# Substitutions at a nanobody interface with FecR

An arginine on a helix of the target, the iron dicitrate transport regulator FecR from Sphingomonadaceae, met both CDR1 and CDR2 of the starting nanobody, through a backbone hydrogen bond and a salt bridge. Around it lay other basic residues and exposed leucines, with a patch of alanines farther back along the helix.

Target sequence: MTDQLPPRVFRRRGRRALRRMTDRQRAIFWAIRLEEISYPELAERHGISADEVQAEFAAALKIFLRTLREPDPSWQRLWPW

Starting nanobody (VHH, 123 residues): EVQLVESGGGLVQPGRSLTLSCAASGFTISNEILGWYRQAPGKQRELVAVIDGSITLYADSVKGRFTISRDNAKNSIYLQMNSLRPEDTALYYCAIHHDEGGGGYAKNYKEYWGQGTQVTVSS

Co-folded model of the target and the binder:
């Protein structure tokens, strides 16, 4: 996915990002990113418009990317946030 | 008025390179999430690459071959495409994923899209 993070850090921050999403956002993010499911199919599954699917994906993408940018806590800093 | 204008598409042979550009006007890109998407005929639109600050994400099919970048001074977004393959043939769109504030949730989210630039990889 990204070359800027070690795989362990990417996976940890990715899991954190997924926890921050709503259930709908997470389902849509996973479907588009990993399963290549179409926007019209997702719209039908979730009872929303295709425009709303794109909006939910974009919100999830923001959560994912911004969470990846957050530094992890370190023992030596004690105030990680 | 926000406008995104893509350029740099064309017909190239497999193994060659192209650089796509996206010039934004009416909107400043410097703190935005920026992406490239593509849509091949008869296929669904897919995310190709996205950049947010220094973090980049790529589709698995293009990782190692494509590089997204931005130039805030030129208000422009780029996609360097190396080692092109016939399956990269598609209409490529740039996008700005804008949060109008209020927490960045779906109802405060705006997307700006270009018209697309065609990339055709064929012998």

All structures and binding effects were computed rather than measured, and may be mistaken. Numbering is sequential along each chain, without an antibody scheme, which makes that arginine target R66. Each variant was built on and compared with the baseline, the best design up to that point.

## I33V

With I33V applied, predicted binding was enhanced. In CDR1, binder I33 had rested against target K62 and L65, whereas valine, shorter by a methyl group, reached only K62. The smaller side chain may have eased crowding, but the contacts alone did not explain the gain. This variant became the baseline.

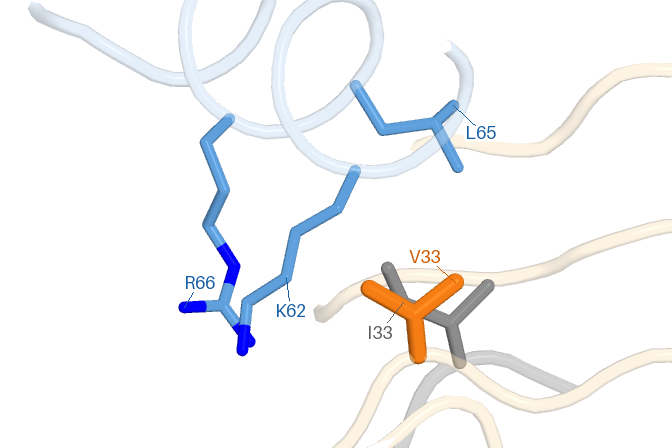
I33V beside target K62, L65 and R66, with the old side chain in gray, the new one in orange and target residues in blue. Dashes in these pictures mark polar contacts in a single prediction; the discussion ignores those that don't recur across predictions.

## I55D+T56Q

When I55D+T56Q was made in CDR2, predicted binding fell sharply. Binder I55 had lain against target L68 and R69, and binder T56 had hydrogen-bonded to target Q4. The variant could not be placed reliably on the target. Aspartate might seem a good partner for arginine, but it probably suited the neighboring leucine poorly; its effect was not separated from that of T56Q. Neither substitution was kept.

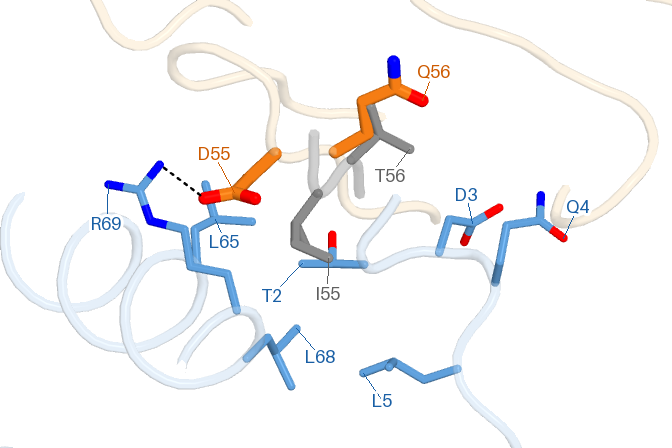
I55D+T56Q near target Q4, L68 and R69.

## G53A+I55K+D99E

The G53A+I55K+D99E form was predicted to grip the target far less tightly and was set aside. Binder G53 had grazed target R69, binder I55 had covered target L68 and R69, and D99 in CDR3 had formed a salt bridge with target K62. No dependable model of the new complex emerged. Added bulk at 53, a positive charge near arginine and a longer acid at 99 could each have contributed.

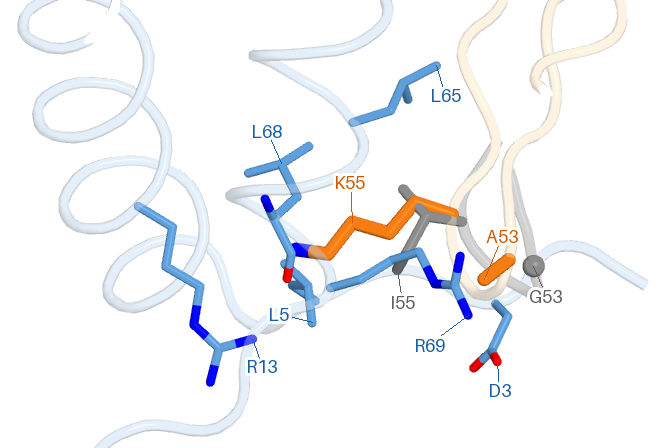
G53A and I55K with target L65, L68 and R69.

## L57V+Y109R+E111A

L57V+Y109R+E111A greatly weakened modelled binding, so the baseline stood. L57 in CDR2 had contacted target L65, while in CDR3, Y109 had covered target A58 and A59 and E111 had met target Q54. The variant's binding geometry was uncertain. Shortening at 57 and 111 plausibly removed packing, and the alanines offered arginine no countercharge, but no single cause was isolated.

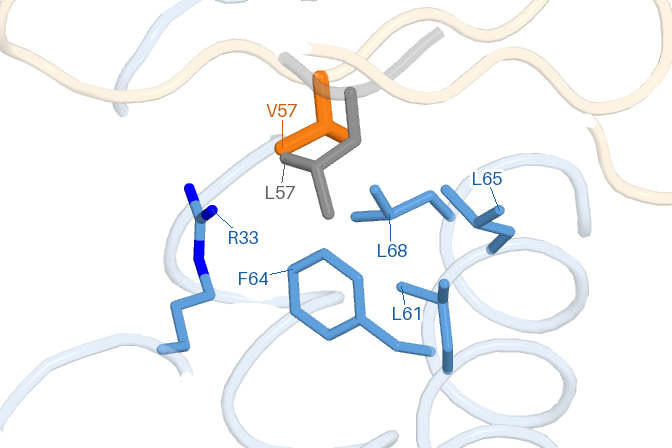
L57V among target L61, F64, L65 and L68.

## H97D+Y105G+Y109F

The CDR3 variant H97D+Y105G+Y109F was computed to be much looser than the baseline and was dropped. Binder H97 had sat against target A58, next to binder Y109, while binder Y105 had only brushed target Q25. The new contacts could not be assigned with confidence. A carboxylate facing alanine or a more flexible loop may have been costly, and Y109F could not be judged separately.

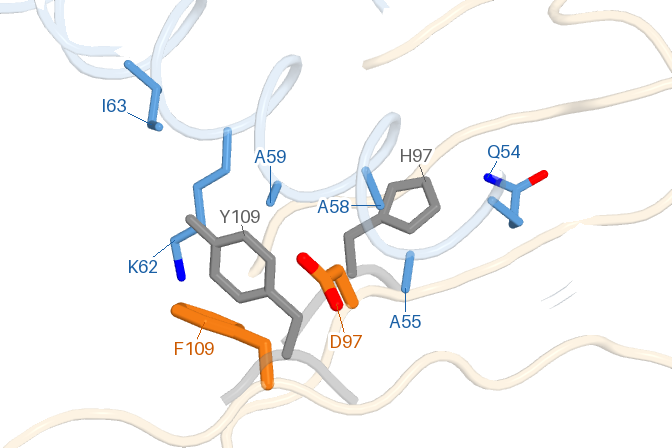
H97D and Y109F facing target A58, A59 and K62.

## S54R+Y109F

With S54R+Y109F applied, binding was expected to be stronger, and both substitutions were carried forward. S54 in CDR2 had lacked a steady partner, whereas arginine reached target T2. Binder F109 stayed on target A58 and A59 and also met K62, whose aliphatic stem can accommodate a nonpolar ring. Elsewhere, binder Y58 gained a backbone hydrogen bond to target R33, and binder L47 lost contact with target L61.

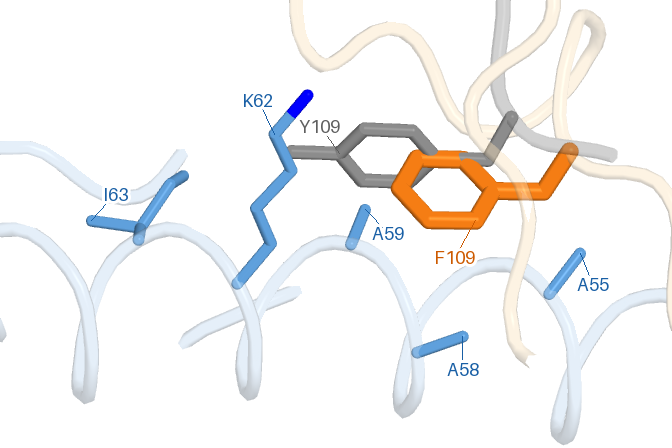
Y109F beside target A58, A59 and K62.

## F109Y

When F109Y alone was made, predicted binding went down. The restored tyrosine touched target A59 and K62 but no longer A58, although binder L47 regained target L61. This reversal showed that phenylalanine was favored in the background containing binder R54, perhaps because the hydroxyl shifted the ring on the alanine patch. The baseline kept F109.

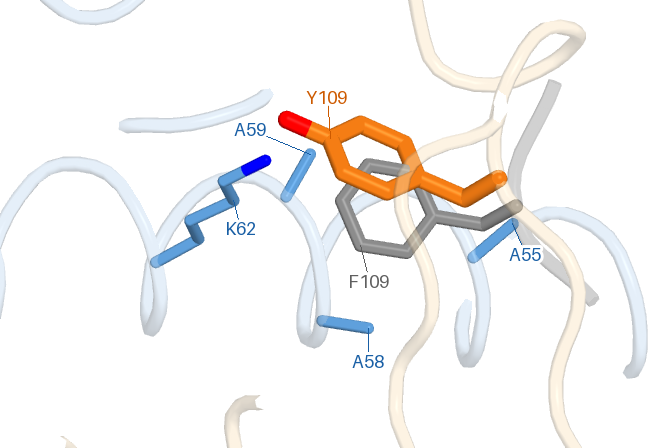
F109Y with target A55, A58, A59 and K62.

## R54Y+F109Y+E111I

The R54Y+F109Y+E111I form gripped the target more tightly in the predictions and became the baseline. Binder position 54 exchanged its contact with target T2 for a backbone hydrogen bond to Q4. Binder Y109 covered target A58 and A59 without reaching K62, and binder I111 replaced an acid with a nonpolar side chain against target Q54.

Binder L47 and D52 gained packing against target L61 and R69, respectively, and binder T56 gained a backbone hydrogen bond to target Q4. The hydrogen bond from binder R45 to target Q54 was lost. Because F109Y alone had been unfavorable, the gain probably came from R54Y, E111I or the combination.

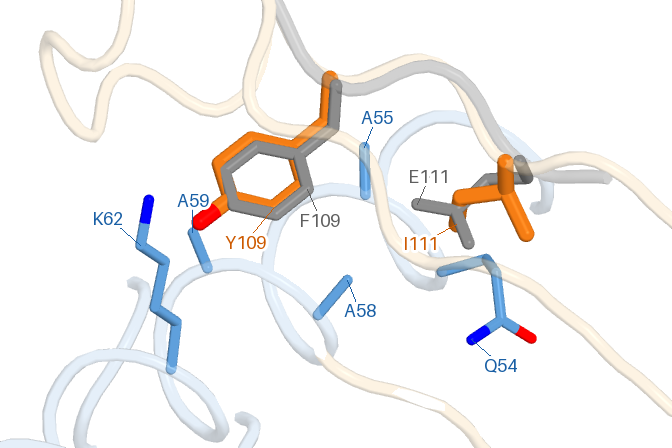
F109Y and E111I along target Q54, A58, A59 and K62.

## Y54F

Y54F left predicted binding essentially unchanged. Phenylalanine preserved the backbone hydrogen bond to target Q4, and binder R45 recovered its bond to target Q54. The tyrosine hydroxyl therefore seemed dispensable, as would be expected for a main-chain interaction. The baseline retained Y54.

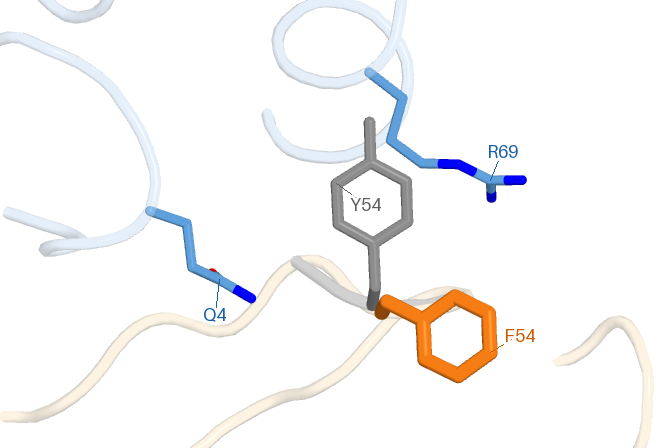
Y54F near target Q4 and R69.

## N31Y+D52Y+T56N

N31Y+D52Y+T56N was modelled as looser than the baseline and was not adopted. In CDR1, Y31 lost the backbone hydrogen bond that N31 had made to target R66. In CDR2, Y52 spread over target K62, L65, R66 and R69 but could not replace the aspartate's salt bridges to the arginines. Binder N56 made backbone hydrogen bonds to target T2 and Q4, where threonine had bonded only to Q4.

Other contacts appeared, including binder V33 with target L65, and binder Y58 switched from target R33 to M1. However, the salt bridge between binder D99 and target K62 disappeared. The added contacts apparently did not compensate for lost charge pairing, though the substitutions were not tested separately.

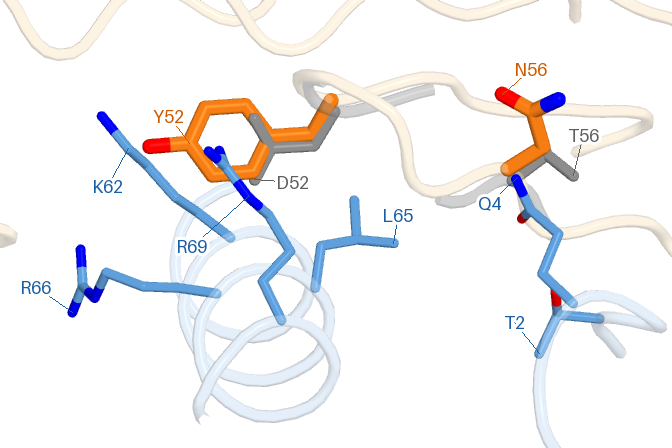
D52Y and T56N with target T2, Q4, K62, L65, R66 and R69.

## Y58N

With Y58N applied in CDR2, predicted binding was roughly maintained. A backbone hydrogen bond to target R33 gave way to a bond between the main chains of binder N58 and target M1. Binder K63 lost contact with M1, while binder R45 bonded to target Q54. These exchanges may have offset one another, and the baseline kept Y58.

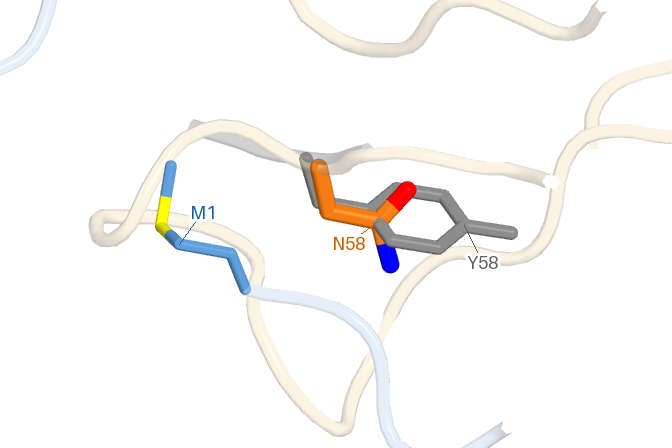
Y58N beside target M1.

## G53V

When G53V was made, computed binding dropped steeply. Binder G53 had made only glancing contact with target R69, yet the valine variant had no reliable bound arrangement. A branched side chain may not have fitted here, or CDR2 may have needed backbone angles that favor glycine. The baseline was unchanged.

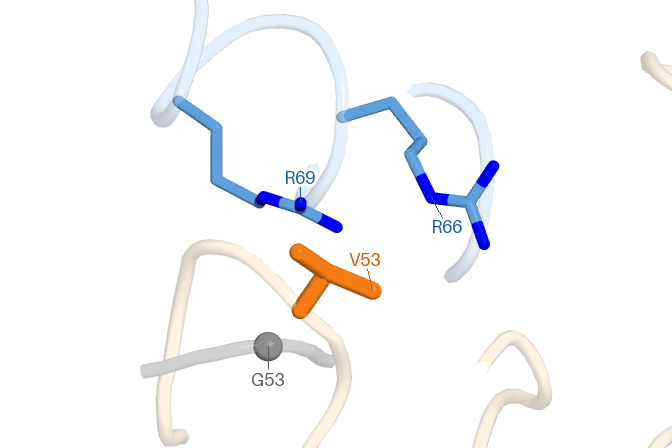
G53V near target R66 and R69.

## T56N+A106H+Y109L

The T56N+A106H+Y109L form was expected to hold the target far less tightly and was discarded. Binder T56 had hydrogen-bonded to target Q4, A106 in CDR3 had nestled against target A55 and E56, and binder Y109 had covered the adjacent alanines. Without a trustworthy model of the variant, the causes remained tentative. Histidine may have crowded the helix, leucine may have covered it less well than a flat ring, and asparagine may have altered the bonding to Q4.

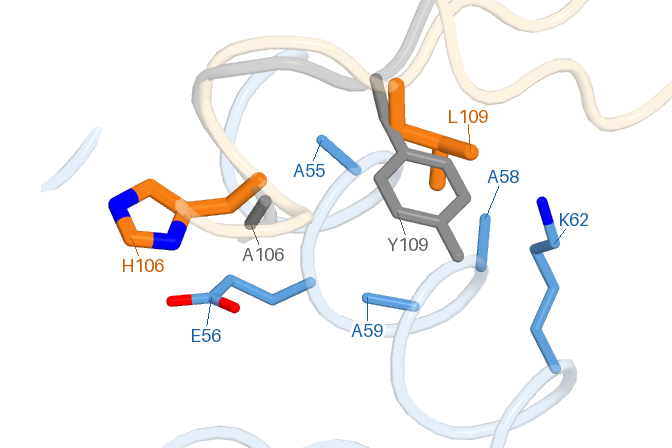
A106H and Y109L facing target A55, E56, A58 and A59.

## G53A

G53A severely weakened predicted binding, and glycine was retained. Adding just a methyl group beside target R69 left the nanobody without a convincing placement. Together with G53V, this suggested a need for glycine's small size or backbone freedom. It also offered a possible explanation for the earlier G53A+I55K+D99E result.

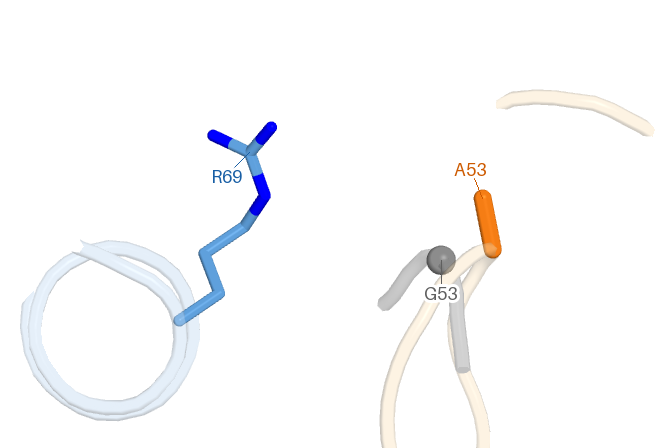
G53A beside target R69.

## D52S

The D52S variant was predicted to be far looser than the baseline and was not kept. Binder D52 had lain against target L65 while forming salt bridges with R66 and R69; with serine, no well-defined complex was obtained. Both neutral replacements, small serine here and large tyrosine in a combined variant, accompanied losses, pointing to the negative charge as the likely requirement.

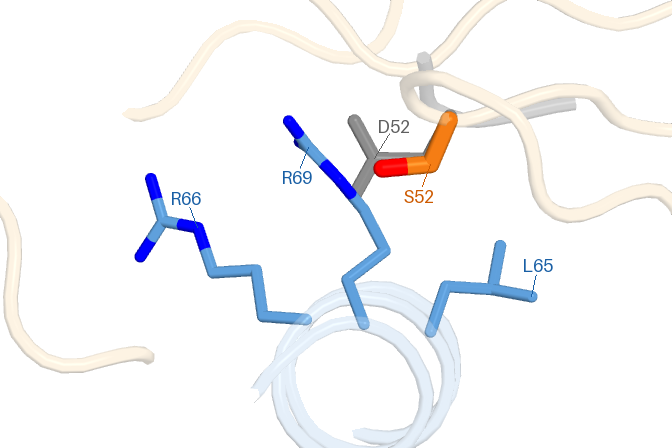
D52S with target L65, R66 and R69.

## Y54G+A106I+Y109F

With Y54G+A106I+Y109F applied, predicted binding was greatly reduced, and the baseline stood. Binder G54 kept the backbone hydrogen bond to target Q4, binder I106 still met target A55 and E56, and binder F109 added target K62 to its alanine contacts. Binder I111 gained target A58, but framework residues Y37 and W113 lost their hydrogen bond and packing, respectively, with target Q54. Bulk at 106 or flexibility at binder 54 may have disturbed the fit, although these modest contact changes did not explain so large a loss.

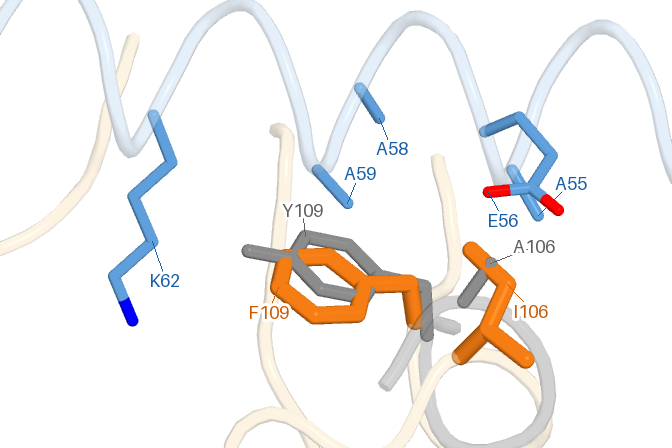
A106I and Y109F along target A55, E56, A58, A59 and K62.

## Design and interface preferences

The best design overall came from the R54Y+F109Y+E111I variant. It differed from the start by I33V+S54Y+E111I and was predicted to bind far better, with a confidently modelled interface.

Final sequence: EVQLVESGGGLVQPGRSLTLSCAASGFTISNEVLGWYRQAPGKQRELVAVIDGYITLYADSVKGRFTISRDNAKNSIYLQMNSLRPEDTALYYCAIHHDEGGGGYAKNYKIYWGQGTQVTVSS

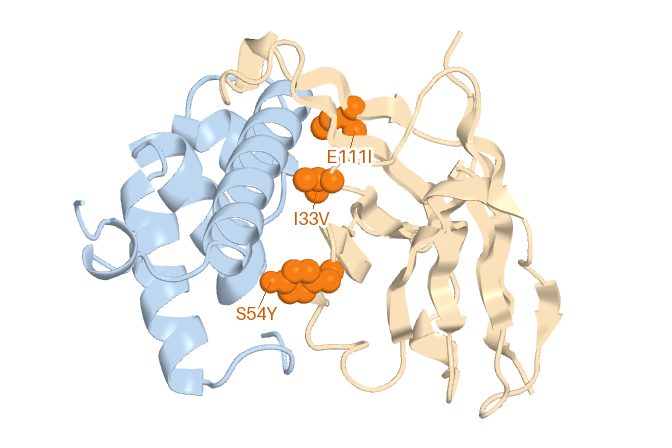
The whole complex, with the target in pale blue, the binder in pale orange and the side chains that differ from the start as orange spheres.

The predictions favored a binder that paired acids with the target's basic residues: D52 with target R66 and R69 and, on less direct evidence, D99 with target K62. Nonpolar V50, I55 and L57 covered the surface around target L65, and valine was preferred to isoleucine at binder 33. CDR2 fared best with glycine at 53, accepted either tyrosine or phenylalanine at 54, and held target Q4 through hydrogen bonds from positions 54 and 56.

Against the target's alanine patch, the favored CDR3 carried H97, a small A106 and an aromatic residue at 109, where the better ring may depend on the other substitutions. Binder I111, Y37 and W113 gathered around target Q54. The predictions argued most directly against adding a side chain at binder 53 or removing the charge at 52. Charged residues at binder 55, 97 or 109 and bulk at 106 also appeared best avoided, although these were seen only in combined variants.